Researcher: The site on this GrpB family protein from Actinomycetes mixes greasy side chains with charged ones, spread over strands, helices and loops. How does a small binder cover the first kind without stranding the second away from water?

The target sequence is MNAARVQLGVWVPAPVEVVAADPAWPQWYAAARDRVFAALGERVLAIEHVGSTSVPGLWAKPMIDVDLTVADSADEDAWLPDLGAAGFVLRVREPDWEEHRCLRGLEPTTNLHVFSPGAREPQRHRMFRDWLRTHPEDRDRYAEVKREVAARGFTDAMRYNNEKAWFVYDLYEQVFAGDPEHEHDPHPRPLA

The starting minibinder is QSEEEYEDISFVIDNIIEYLTFSPSKITEFALSNGKWIPVDLEKIETIEDIEKVLKAVKEMLK

Modeller: It has to match them patch by patch. Every structure and every change in binding discussed here is a computed prediction, with no measurement behind it.

Researcher: With the starting design as the template, what comes of F to R at position 11 together with F to I at position 22?

Modeller: The mutant scores far below the template. Both rings belong to the binder's first helix: F11 rests on target R91 and V92, and F22 lies among target Y142, V145, K146 and V168. The mutant has no reliable placement. Arginine near R91 could be repelled, and isoleucine offers less surface than a ring, but the two effects can't be separated.

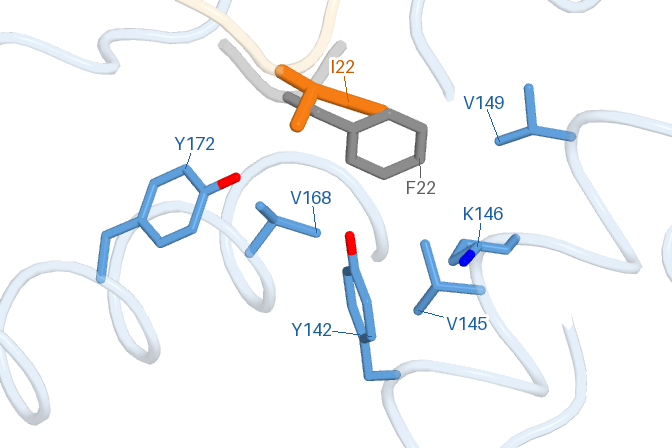
F to I at position 22, laid onto the earlier pose near target Y142, V145 and V168, with the old side chain gray, the new one orange and target residues blue. Only one of the repeated predictions is pictured each time, with dashes for its possible hydrogen bonds; the discussion ignores those that don't recur across predictions.

Researcher: What about F to Q at position 22 with W to E at position 37?

Modeller: That pair is disfavored by the calculation. Binder W37, on the second strand, covers target L90 through R93. The mutant's position is uncertain, so I can only infer that swapping both aromatics for polar groups sacrifices nonpolar contact.

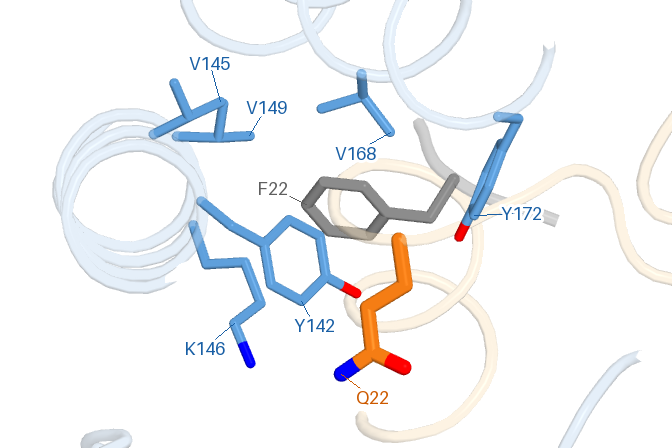
F to Q at position 22, with target Y142, V145, K146 and V168.

Researcher: And I to F at position 13 with F to D at position 30?

Modeller: This mutant ranks much lower. In the template, I13 on the first helix touches target F154, and F30 on the first strand touches target V92. No trustworthy pose emerges. Added bulk at 13 or a charge at the nonpolar position 30 could each be responsible.

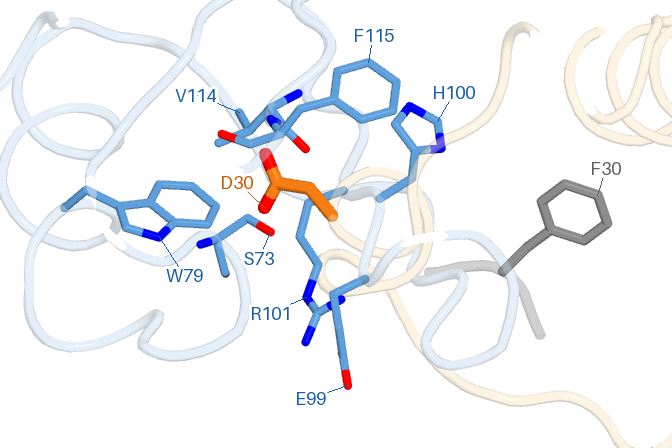
F to D at position 30, laid onto the earlier pose, with target W79, E99, H100 and R101.

Researcher: How does I to Y at position 51 fare alone?

Modeller: It is strongly disfavored by the calculation. Binder I51, in the second helix, sits against target F154 and M158. The tyrosine can't be placed with confidence, but a long ring tipped with a hydroxyl may be too large or too polar here.

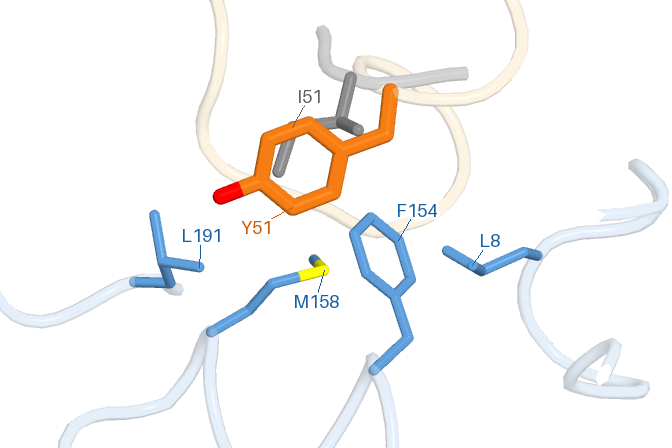
I to Y at position 51, laid onto the earlier pose, with target L8, F154, M158 and L191.

Researcher: Take L to Y at position 20 with E to D at position 43.

Modeller: The mutant scores about level with the template. On the first helix, L20 touches target L191, and tyrosine reaches M158 and R189 as well. Binder loop residue 43 trades a hydrogen bond involving backbone for a salt bridge with target R189. However, binder F22 loses target Y142 and Y172, and binder I51 loses M158. Gains and losses may cancel, and the template stays.

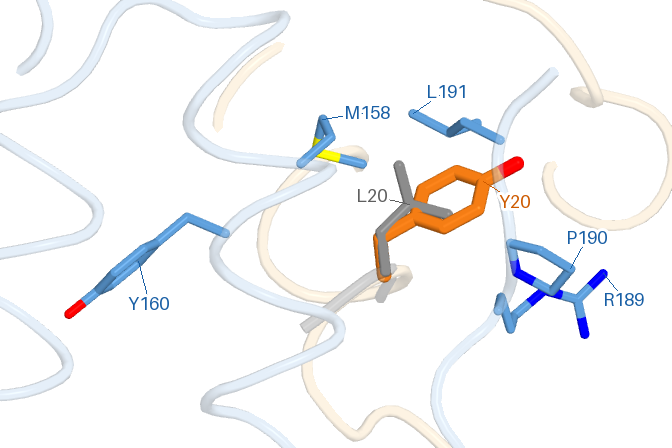
L to Y at position 20, with target M158, R189 and L191.

Researcher: What of Y to W at position 19 with E to R at position 29?

Modeller: The rank hardly moves. Binder Y19, in the first helix, hydrogen bonds to target R189, whereas tryptophan lacks that hydroxyl and lies against target E94. On the first strand, E29 only grazes the target, while arginine pairs its backbone with target R93 and touches P95. The pose shifts, and binder F22 again loses Y142 and Y172. Neither edit is kept.

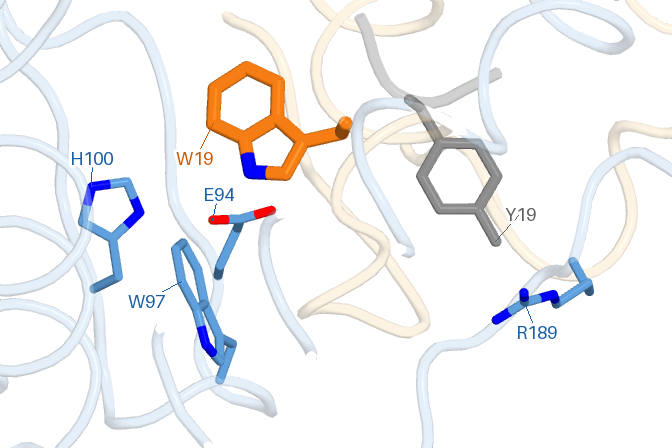
Y to W at position 19, with target E94, W97, H100 and R189.

Researcher: What happens with Q to M at position 1?

Modeller: It scores far above the template and takes its place. Glutamine at the binder's tip has no lasting contact, while methionine settles against target W11, plausibly because its flexible, nonpolar chain suits the indole face. The whole pose also adjusts. Binder Y6 gains packing and a hydrogen bond to the backbone of target V12, binder Y19 moves from target R189 to V92, and binder F22 leaves Y142. The benefit may therefore extend beyond the tip.

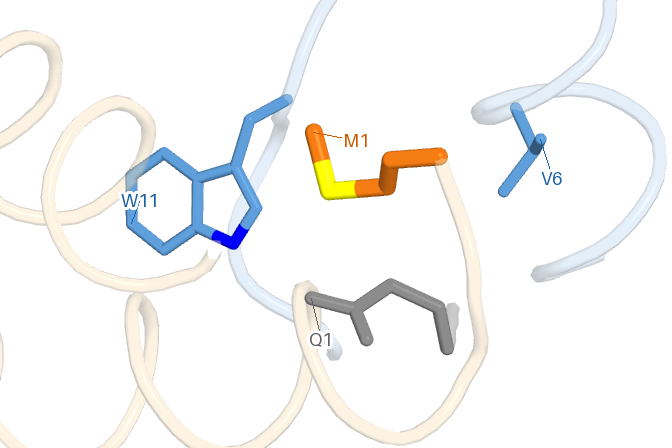
Q to M at position 1, with the old binder laid onto the new pose, beside target V6 and W11.

Researcher: On the M1 template, how about S to D at position 23?

Modeller: That ranks far lower. Binder S23, in the loop after the first helix, hydrogen bonds to target E94. The mutant has no dependable pose, but the likely trouble is that a hydroxyl donor becomes a negative charge facing another negative charge.

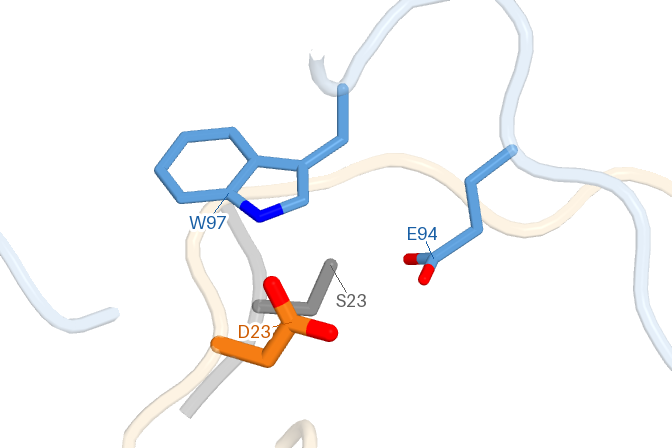
S to D at position 23, with target E94 and W97.

Researcher: And T to S at position 28?

Modeller: The calculation has no real preference, so threonine stays. Either residue on the binder's first strand touches target E94 and hydrogen bonds to it, which suggests the methyl adds little while the hydroxyl is present. Farther off, binder Y6 exchanges target V12 for target N2 and V6.

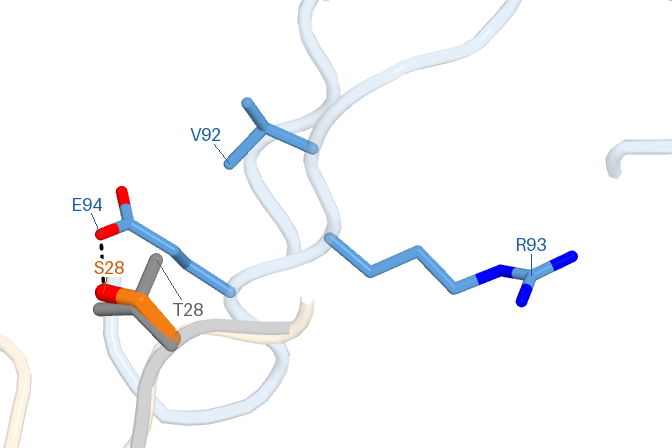
T to S at position 28, with target V92, R93 and E94.

Researcher: What about L to Q at position 20 with E to H at position 29?

Modeller: The pair is heavily disfavored by the calculation. In this template, binder L20 only brushes target R189, while binder E29 lies against target R93 and pairs with its backbone. The mutant can't be confidently positioned. Histidine could make the same backbone bond, so the contacts don't explain the size of the drop or say which edit causes it.

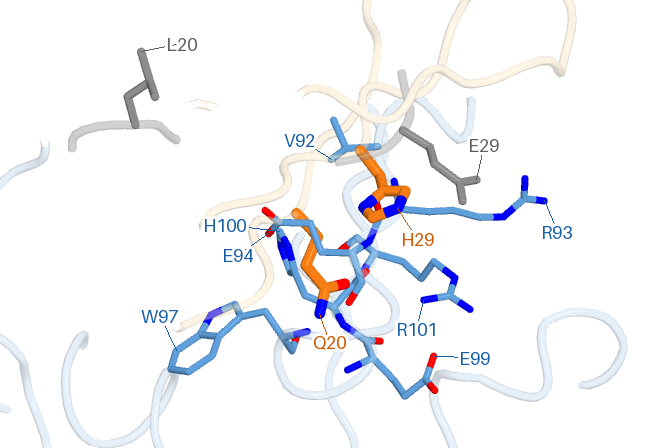
E to H at position 29 in the mutant also carrying L to Q at position 20, laid onto the earlier pose, with target V92, R93 and E94.

Researcher: How does I to M at position 9 compare?

Modeller: It ranks alongside the template and isn't kept. Both side chains lean from the first helix onto target W11, so this spot seems to accept either nonpolar shape. Binder Y6 swaps target V12 for target V6.

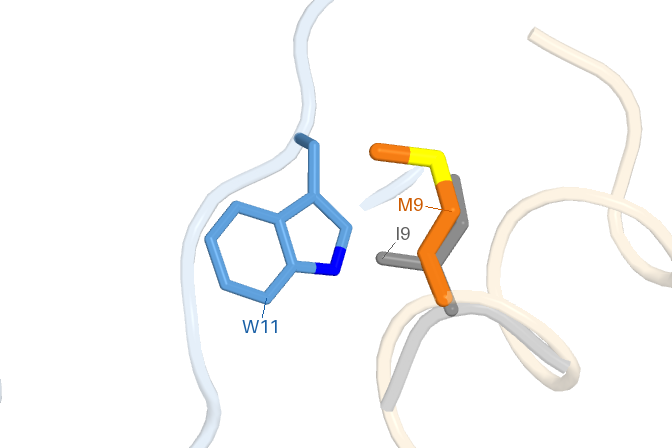
I to M at position 9, with target W11.

Researcher: And M to A at position 1?

Modeller: Alanine scores far below methionine. It still touches target W11, but the pose shifts: binder Y6 loses its hold on target V12, and binder Y19 leaves V92. New contacts from binder I9 to target P13 and binder K26 to target E94 and W97 don't compensate. I infer that merely touching W11 is insufficient, and that a longer nonpolar chain supports the better arrangement.

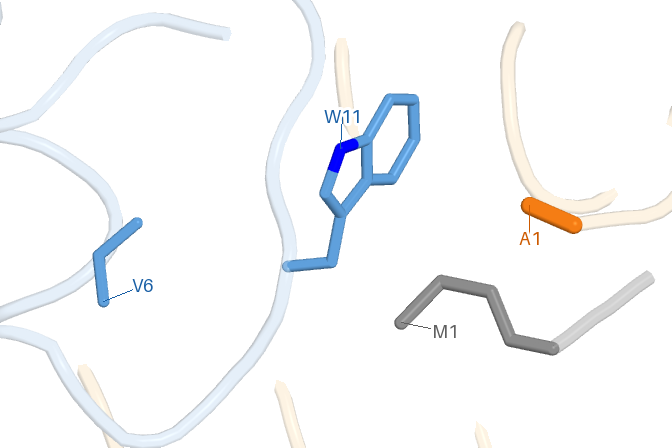
M to A at position 1, with target V6 and W11.

Researcher: What comes of M to F at position 1 with S to R at position 23?

Modeller: The mutant ranks lower. Phenylalanine covers target W11 and P13, but arginine gives up serine's bond to target E94 and only skims E121. The pose moves, forming salt bridges from binder E7 and D14 to target R104 and K61, while binder Y6 and Y19 lose the same contacts as with alanine. A rigid ring may substitute poorly for methionine, though the arginine could be the cause.

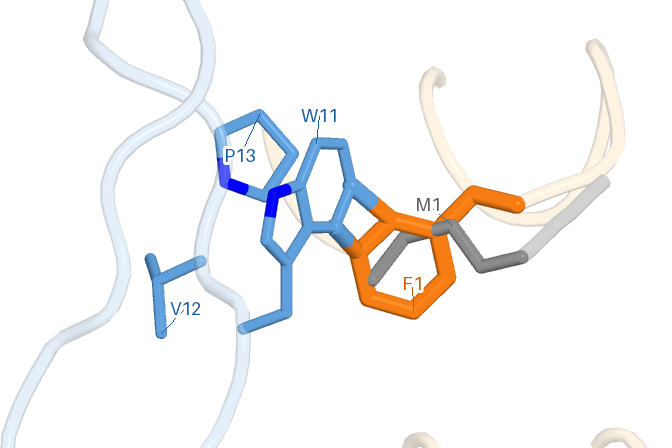
M to F at position 1, with the old binder laid onto the new pose, beside target W11, V12 and P13.

Researcher: What about S to K at position 10 with T to V at position 28?

Modeller: This is strongly favored by the calculation and becomes the template. Binder S10, in the first helix, hydrogen bonds to target W11, while lysine only grazes W11 and A14. Valine keeps threonine's packing on target E94 without the hydrogen bond. Binder S25 now bonds to E94, binder E29 forms a salt bridge with target R93, and binder M1 slips off W11. Valine's preference for strands might help seat this segment, but the contacts don't clearly account for so large a gain, and neither edit is isolated.

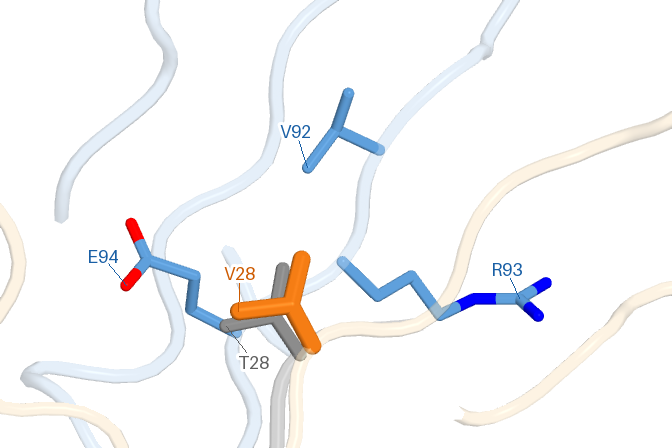
T to V at position 28, with target V92, R93 and E94.

Researcher: With K10 and V28 in place, how does A to G at position 31 fare?

Modeller: It scores above the template and is kept. This residue on the binder's first strand retains its backbone hydrogen bonds to target R91, losing only the methyl's packing there. Binder M1 returns to target W11, binder K10 meets target P13, and binder Y19 reaches target H100. Removing the methyl may let the binder settle more comfortably.

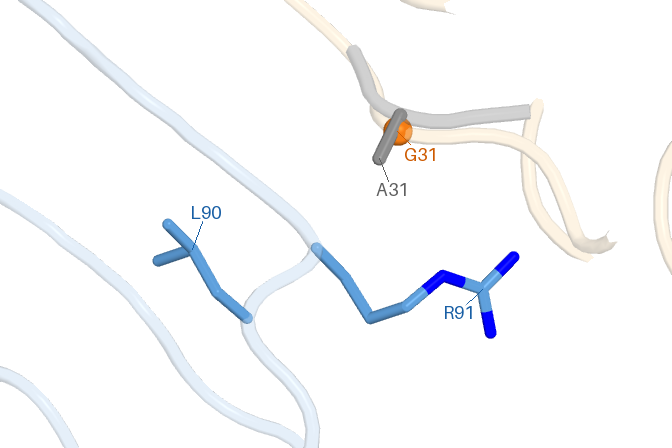
A to G at position 31, with target L90 and R91.

Researcher: Which design comes out best overall?

Modeller: The one carrying M1, K10, V28 and G31. It ranks far higher than the start, and its predicted interface is confident.

Its sequence is MSEEEYEDIKFVIDNIIEYLTFSPSKIVEFGLSNGKWIPVDLEKIETIEDIEKVLKAVKEMLK

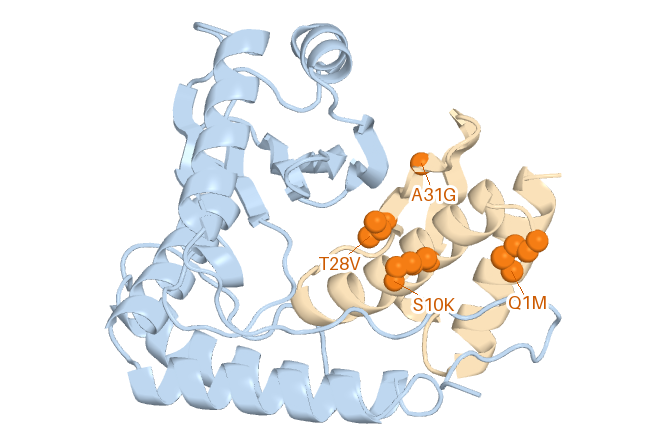
The final complex, with the target pale blue, the binder pale orange and side chains that differ from the start as orange spheres.

Researcher: So what does this target want from a binder?

Modeller: The predictions favor a binder strand paired with target R91 and R93, using the backbone of positions 29 and 31, with glycine preferred to alanine at 31. Binder aromatics F11, Y19, F30 and W37 cover that target strand. Methionine at position 1 suits target W11, supported by binder Y6, and K10 and V28 are favored as a pair.

On the target's helices, the modelled interface places binder F22 against K164 and V168, and binder I51 against M158. Small hydroxyl donors at binder positions 23 and 25 meet target E94, while binder D8 and E18 balance target R91 and K164.

The predictions argue against aspartate at 23, tyrosine at 51, and alanine or glutamine at 1. They also discourage replacing the aromatics at 11, 22, 30 and 37 with charged or smaller residues, although that evidence comes only from paired edits.